Scientist: The surface this nanobody covers is a stretch of strands, flanked by loops and a bit of helix, on a flavin reductase like domain-containing protein.

The target sequence is MNAERFRDVMASFPSGVVVLTAFGHDSQPRGLTVSAFCAVSLEPPLALACIDKTSNTLPAVEHTGGFTANILAAGREQLARRMATKVTDKFDSIRWRRPNSPIGGPILEEDAAAYAVCTLRDTIEAGDHWVLVGLVTEGDHREGVAPMIFSRRGYHGLND

The starting nanobody is QVQLVESGGGLVQAGGSLRLSCAASGYISNTLQDGWFRQAPGKEREGVAAMISRNGNALYADSVKGRFTISRDKGKNTVYLQMDSLKPEDTATYYCAALSLDYNKRAFDHWGQGTQVTVSS

Folding the sequences together gives this model.
């Protein structure tokens, strides 16, 4: 199957939009928009995310042994697009806070509908990506805040 | 069941040093991280240092970076927190913690009872 057809098939699967974050060696924030994120297990509480091998966020995840998954709220399309790029000033215009633990990256408090701070349990090499299996150690959600949906190559709200 | 026990807390003058120890009553397998947390009266518990098992890296809260050092003695199953250049703001109850998976892959948070550190001006 060629790459174009594969993208067409996968575009038919609706997903949430997640910004994975971690702090780099320089203690500066790193982040990347992903759509490959899901729950894995309840006991223990595991989630997974897939990250491109060439991402500038991957070294930060490896260095700290963890990441934060920020499940974006509806209406944050520009933020999602910005965090999908490799620009160096991604975090200059957004509000974030640190997790309670030194592990994990910025919690995007105002832009996330929910977040999960994860300690890496496993990494699995899979083609041009790594599968990151994270043990969720800290998290919360915002009551009444709708998540953003990615479907058919576009961003949507739940009840729009 | 594994228990964690902290020792080495006490009263020290500002600028002084203390070394906290965290001993486990048994072997903890599949540890993902070891850490030190602190809680001052009326404040939430905060993480101050962590040691990541997968790569051996140490991470620190900004407030203690350059002053505190976490380390592990693999032979004794003991985790340490060396605290240098102590400030009155470091006054808190200090807890050690370990996050592990058992053979059934269930996650366990192991916590000590805490040890008091008081830094006088």
């Amino acid at each position: 199957m060629n790459a174009e057809r594969f993208r067409d098939v996968m575009a038919s699967f609706p997903s949430g939009v997640v910004v994975l974050t971690a702090f780099g060696h320089d203690s500066q924030p790193r982040g990347l928009t992903v759509s490959a994120f899901c729950a894995v297990s309840l006991e223990p509480p595991l989630a997974l995310a897939c990250i491109d091998k060439t991402s500038n966020t991957l070294p930060a995840v490896e260095h700290t042994g963890g990441f934060t998954a920020n499940i974006l709220a509806a209406g944050r399309e520009q933020l999602a697009r910005r965090m999908a790029t490799k620009v160096t000033d991604k975090f200059d215009s957004i509000r974030w806070r640190r997790p309670n633990s030194p592990i994990g990256g910025p919690i995007l408090e105002e832009d996330a509908a929910a977040y999960a701070v994860c300690t890496l349990r496993d990494t699995i090499e899979a083609g041009d990506h790594w599968v990151l299996v994270g043990l969720v150690t800290e998290g919360d959600h915002r009551e009444g805040v709708a998540p953003m949906i990615f479907s058919r190559r576009g961003y949507h709200g739940l009840n729009d | 069941q594994v228990q964690l026990v902290e020792s080495g807390g006490g009263l020290v003058q500002a600028g002084g040093s203390l070394r906290l120890s965290c001993a486990a009553s048994g072997y903890i397998s599949n540890t993902l991280q070891d850490g030190w947390f602190r809680q001052a009266p009326g404040k939430e518990r905060e993480g101050v240092a962590a040691m990541i098992s997968r790569n051996g890296n140490a991470l620190y809260a900004d407030s203690v970076k350059g002053r505190f050092t976490i380390s592990r003695d693999k032979g004794k199953n003991t985790v340490y927190l060396q605290m240098d250049s102590l400030k009155p703001e470091d006054t808190a109850t200090y807890y050690c913690a370990a996050l592990s998976l058992d053979y059934n892959k269930r996650a366990f948070d192991h916590w000590g009872q805490g040890t008091q550190v008081t830094v006088s001006s």

How do they meet?

Colleague: Everything said here about structures and binding outcomes comes from computational prediction, not measurement. Numbering runs sequentially along each chain and follows no antibody scheme. The binder's CDR2 lies against target helix residues E62 to T64 and loop residues P102 and I103. CDR1 and CDR3 reach the target strands around T119, R121 and L135.

Scientist: What happens with D34->T + L101->I?

Colleague: Binder D34 in CDR1 has no lasting contact, while L101 in CDR3 rests on target R121. The mutant scores about level with the start, which stays the best design so far. T34 also finds no partner, and I101 adds target L135. However, binder Q33 loses its hydrogen bond to target T119 and binder A50 leaves target P102, so gains and losses may cancel.

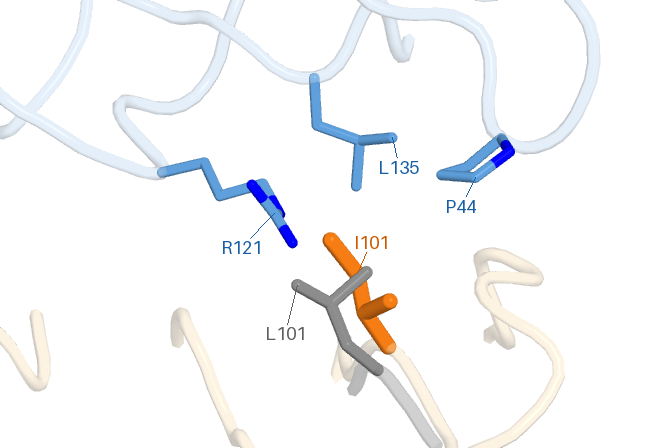
Binder L101->I near target P44, R121 and L135, with the old side chain gray, the new one orange and target residues blue. Only one of the repeated predictions is pictured each time, with dashes for its possible hydrogen bonds; the discussion ignores those that don't recur across predictions.

Scientist: And Q33->F + A58->T?

Colleague: Binder Q33 in CDR1 lies against target I103 and hydrogen bonds to T119; binder A58 in CDR2 has no stable partner. Predicted binding is essentially unchanged, and neither substitution is kept. F33 retains target I103 without the hydrogen bond, T58 stays uninvolved, and binder F37 meets target P102. The added packing perhaps offsets the lost bond.

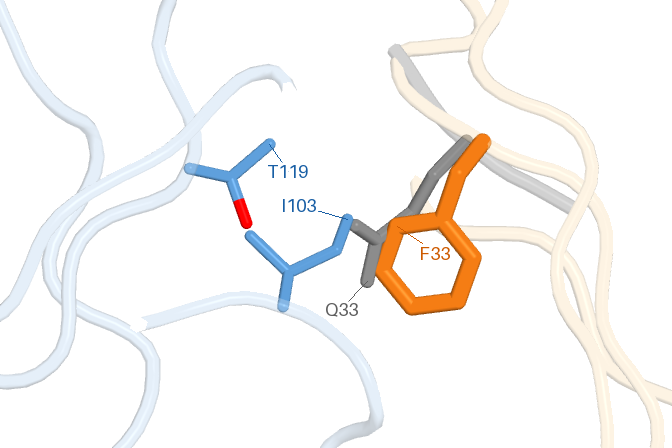
Binder Q33->F beside target I103 and T119.

Scientist: What about R54->Y + L59->P in CDR2?

Colleague: Binder R54 leans on target L120, and binder L59 on target T64, P102 and I103. This mutant is a far poorer predicted binder and is dropped. It has no reliable placement on the target. Proline could distort the backbone and remove useful packing, but the tyrosine may share the blame.

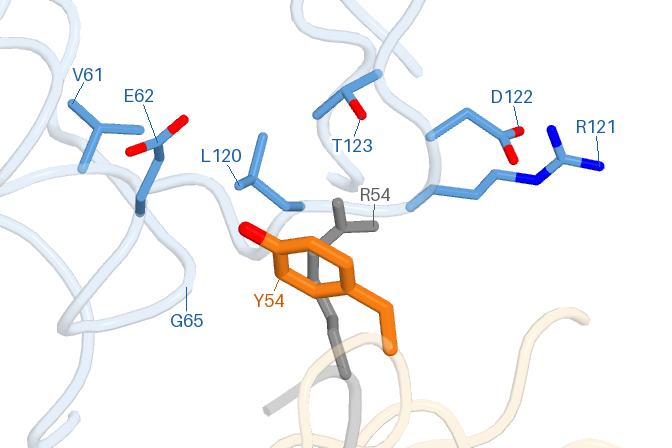
Binder R54->Y near target E62, L120, R121 and T123.

Scientist: What does I52->V do alone?

Colleague: Binder I52 in CDR2 sits against target I103. With valine the modelled interaction gets stronger, making this the best design so far. V52 only grazes target T64, G65 and I103, so extra packing does not explain the gain. Possibly a side chain one carbon smaller, yet still nonpolar, lets its neighbours settle more comfortably.

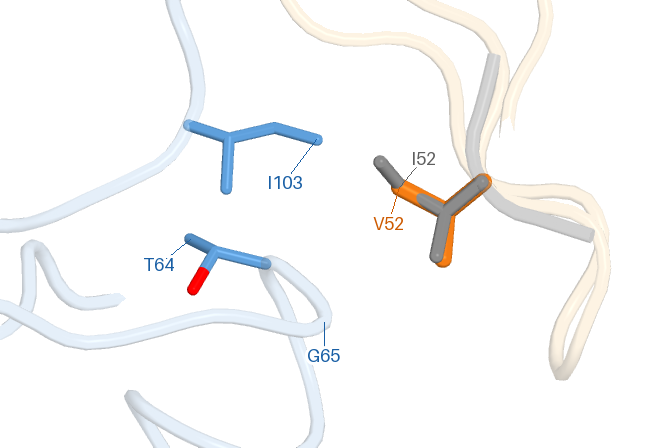
Binder I52->V among target T64, G65 and I103.

Scientist: From there, how does V52->N + L101->T fare?

Colleague: Binder V52 has those light contacts, and L101 still rests on target R121. The mutant scores far below the best design so far, which stands. No dependable binding position emerges. Both sites become more polar, and burying polar groups without partners may be costly.

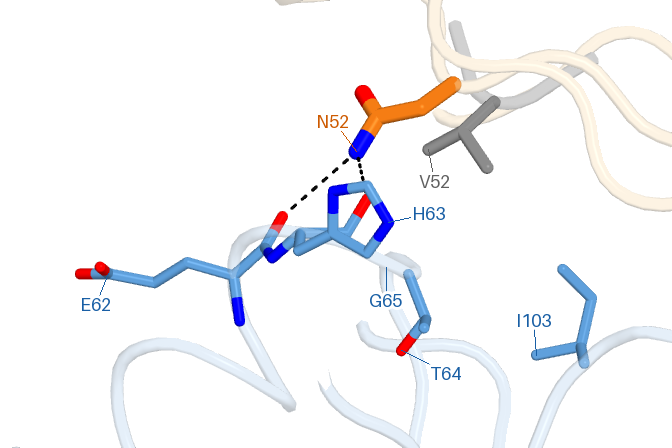
Binder V52->N near target H63, T64, G65 and I103.

Scientist: And N55->T?

Colleague: Binder N55 in CDR2 hydrogen bonds to the backbone of target E62 and H63. The mutant is predicted to bind far worse, so asparagine stays. The complex becomes uncertain, plausibly because the shorter, branched threonine cannot reproduce the amide's bonds to the helix.

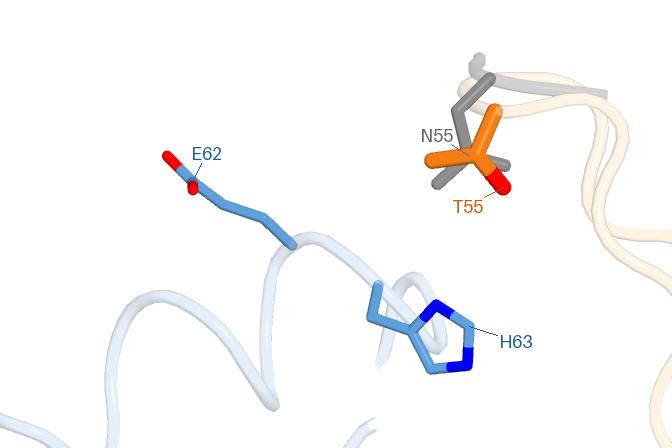
Binder N55->T beside target E62 and H63.

Scientist: What comes of A107->F?

Colleague: Binder A107 in CDR3 touches target L135. The modelled interaction gets weaker, and alanine is retained. The new contacts cannot be trusted, but a bulky ring may not fit where a methyl group does.

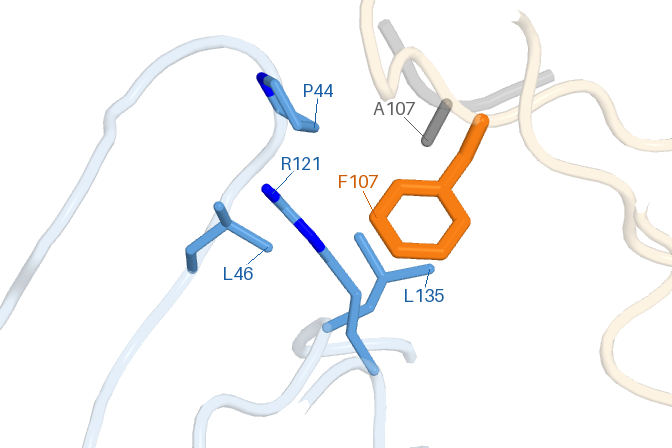
Binder A107->F near target P44, L46, R121 and L135.

Scientist: How about V52->Q + L101->D?

Colleague: Binder V52 brushes target T64, G65 and I103, while binder L101 lies along target R121. The result is a much poorer predicted binder, and it is discarded. Its placement is unresolved. Although aspartate could in principle pair with arginine, the loss of nonpolar character at one or both sites seems to matter more.

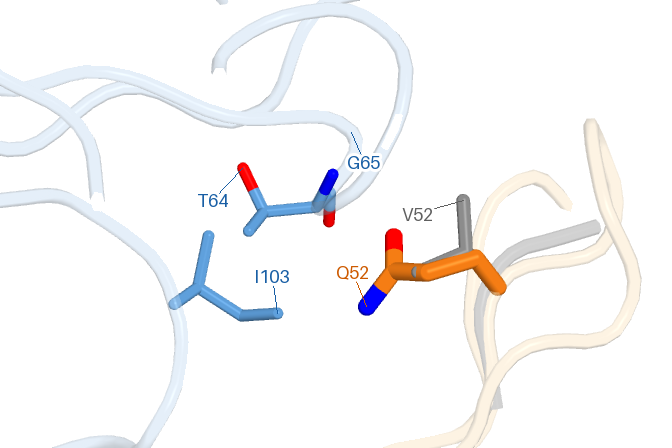
Binder V52->Q among target T64, G65 and I103.

Scientist: And L59->V + L99->I?

Colleague: Binder L59 covers target T64, P102 and I103; binder L99 in CDR3 covers target T119 and L135. The mutant scores below the best design so far, so both leucines remain. V59 no longer reaches target I103, and I99 trades its partners for target T137. Reduced reach or altered branching could each loosen the fit.

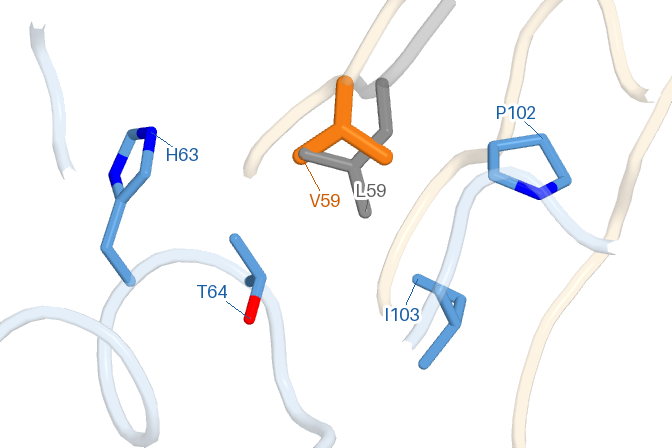
Binder L59->V near target H63, T64, P102 and I103.

Scientist: What happens with V52->H + K105->H?

Colleague: Binder V52 skims target T64, G65 and I103, and binder K105 in CDR3 holds its positive charge near that of target R121. The modelled interaction gets far weaker, and neither substitution survives. No credible arrangement is found. Histidine may be too large or polar at 52, outweighing any relief of charge repulsion.

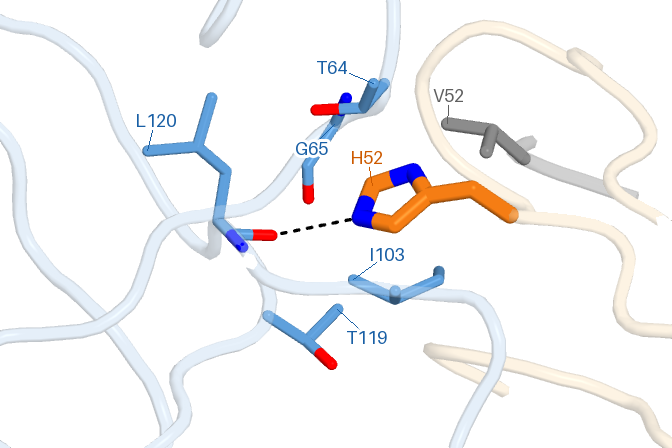
Binder V52->H near target T64, G65, I103 and T119.

Scientist: What about Q33->Y + L101->I?

Colleague: Binder Q33 touches target I103 and hydrogen bonds to T119, while binder L101 meets target R121. This mutant is predicted to bind better and becomes the best design so far. Y33 keeps target I103 but gives up the bond, and I101 adds target L135. Elsewhere, binder L32 gains target L135 and binder F37 gains target S101 and P102, while binder L59 leaves target P102 and I103. The redistributed packing probably helps, though this pair cannot assign credit to either substitution.

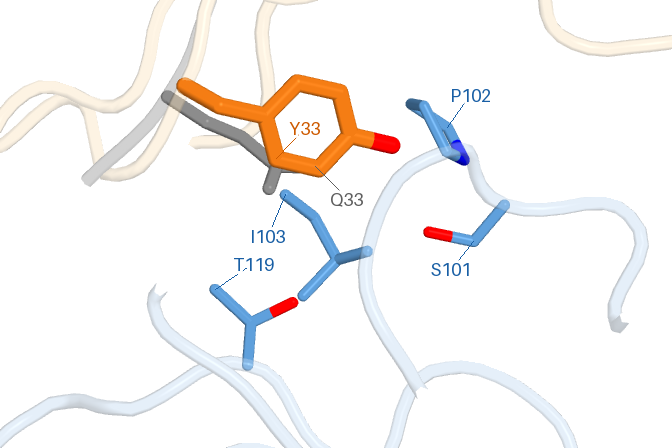
Binder Q33->Y beside target S101, P102, I103 and T119.

Scientist: On that design, what does A50->S + R106->Y do?

Colleague: Binder A50 in CDR2 sits on target P102, and binder R106 in CDR3 just reaches target E43. The mutant scores far below the best design so far and is set aside. It cannot be placed with confidence. A hydroxyl may suit the nonpolar proline ring poorly, or tyrosine may disturb CDR3.

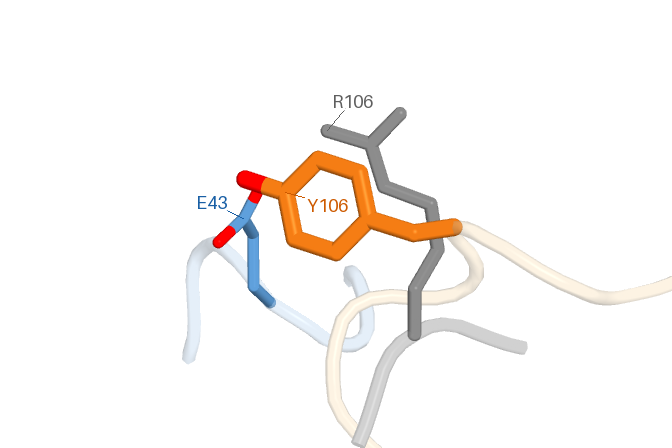
Binder R106->Y near target E43, with the mutant overlaid on the earlier design's pose.

Scientist: And N30->G + K105->N?

Colleague: Binder N30 in CDR1 has no persistent contact, and K105 now grazes target E43 and P44. The mutant is a better predicted binder, so both substitutions carry forward. G30 has no partner either, but N105 hydrogen bonds to target R121, while binder F37 releases target S101. A neutral acceptor plausibly suits that arginine better than another positive charge, although glycine could contribute through loop shape.

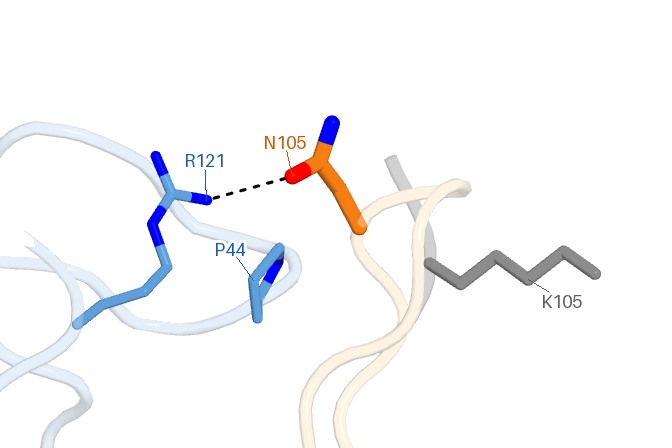
Binder K105->N beside target P44 and R121.

Scientist: How does R106->K fare?

Colleague: In this design binder R106 makes no consistent contact. The mutant scores about the same, and arginine stays. Lysine also lacks a partner, which fits a neutral exchange of positive side chains.

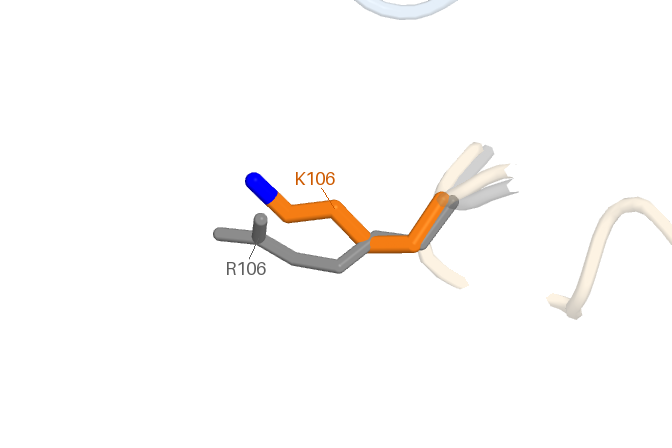
Binder R106->K, with no target residue close enough to draw.

Scientist: And T31->V + R106->K?

Colleague: Neither binder T31 in CDR1 nor R106 holds on to the target. The modelled interaction hardly changes, so the best design so far stands. The replacements are equally unengaged, which probably explains it.

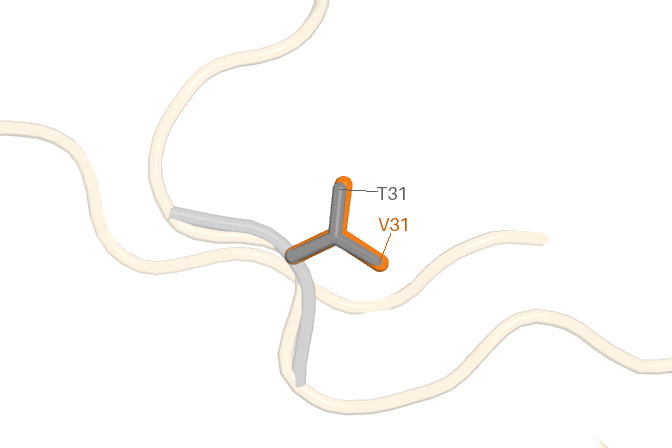
Binder T31->V, with no target residue within drawing range.

Scientist: What about Y33->N + N105->K?

Colleague: Binder Y33 now lies against target P102 and I103, and binder N105 bonds to target R121. The mutant is predicted to bind worse and is not kept. N33 merely brushes target I103 and T119, and K105 skims target P44. Binder F37 shifts from target P102 to S101, while binder L59 picks up target P102. Losing the ring, the hydrogen bond or both is the likely cost.

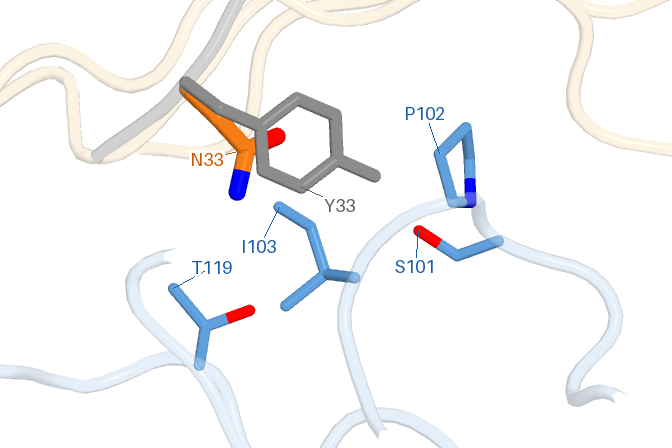
Binder Y33->N near target S101, P102, I103 and T119.

Scientist: What comes of Y33->T + I101->V?

Colleague: Binder Y33 covers target P102 and I103, and binder I101 presses on target R121. The modelled interaction gets much weaker, so both originals stay. T33 retains only target I103, and V101 makes glancing contact with target R121 and L135. Binder L59 replaces F37 on target P102. Shrinking both side chains probably leaves the interface underfilled.

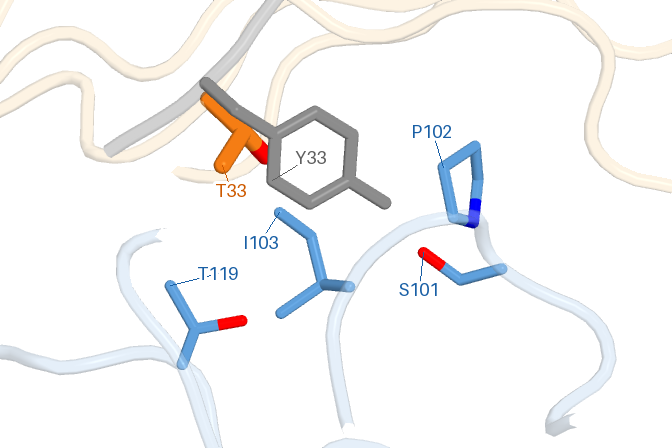
Binder Y33->T near target S101, P102, I103 and T119.

Scientist: And I101->L?

Colleague: Binder I101 rests on target R121. The mutant scores below the best design so far, so isoleucine is retained. L101 keeps target R121, and both it and binder N105 gain target P44, so the contacts do not explain the decline. Isoleucine's shape may fit better in this setting, although it brings no net gain alongside D34->T in the starting design.

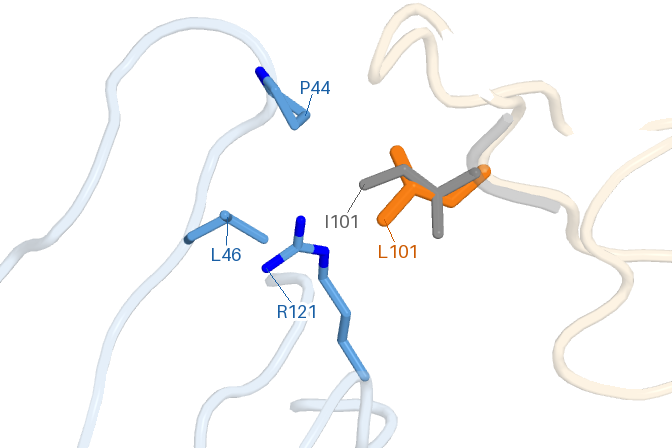
Binder I101->L near target P44, L46 and R121.

Scientist: Which design is best overall?

Colleague: It carries N30->G + Q33->Y + I52->V + L101->I + K105->N. It is predicted to bind far better than the start, with moderate confidence in the modelled interface.

Its sequence is QVQLVESGGGLVQAGGSLRLSCAASGYISGTLYDGWFRQAPGKEREGVAAMVSRNGNALYADSVKGRFTISRDKGKNTVYLQMDSLKPEDTATYYCAALSIDYNNRAFDHWGQGTQVTVSS

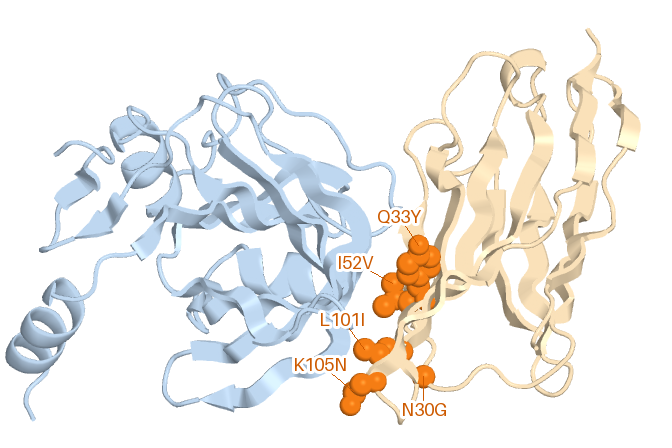
The whole final complex, with the target pale blue, the binder pale orange and side chains that differ from the start as orange spheres.

Scientist: So what does this target want from a binder?

Colleague: The predictions favor well-fitted nonpolar packing with a few specific polar links. Over target T64, P102 and I103, they favor a small nonpolar binder V52, accompanied by A50, L59 and the rings of Y33 and F37. A ring at 33 is no guarantee, since the phenylalanine mutant only holds level. Along target T119 and L135, the binder's L32, L99 and small A107 supply the packing.

At target R121, the favored arrangement has binder I101 lying against it and neutral N105 accepting a hydrogen bond. Binder N55 and N57 hydrogen bond to the target helix, with asparagine strongly preferred to threonine at 55. Binder R54 bonds to target T123, and in the framework, binder D62 forms a salt bridge with target R98 and binder K65 bonds to target S27, though none of these three is tested alone.

The predictions argue against bulk at binder position 107 and, in the best design, leucine at 101. Less certainly, because the substitutions come in pairs, they disfavor larger polar residues at 52, small ones at 33, small or polar ones at 101, serine at 50, and replacing the leucines at 59 and 99.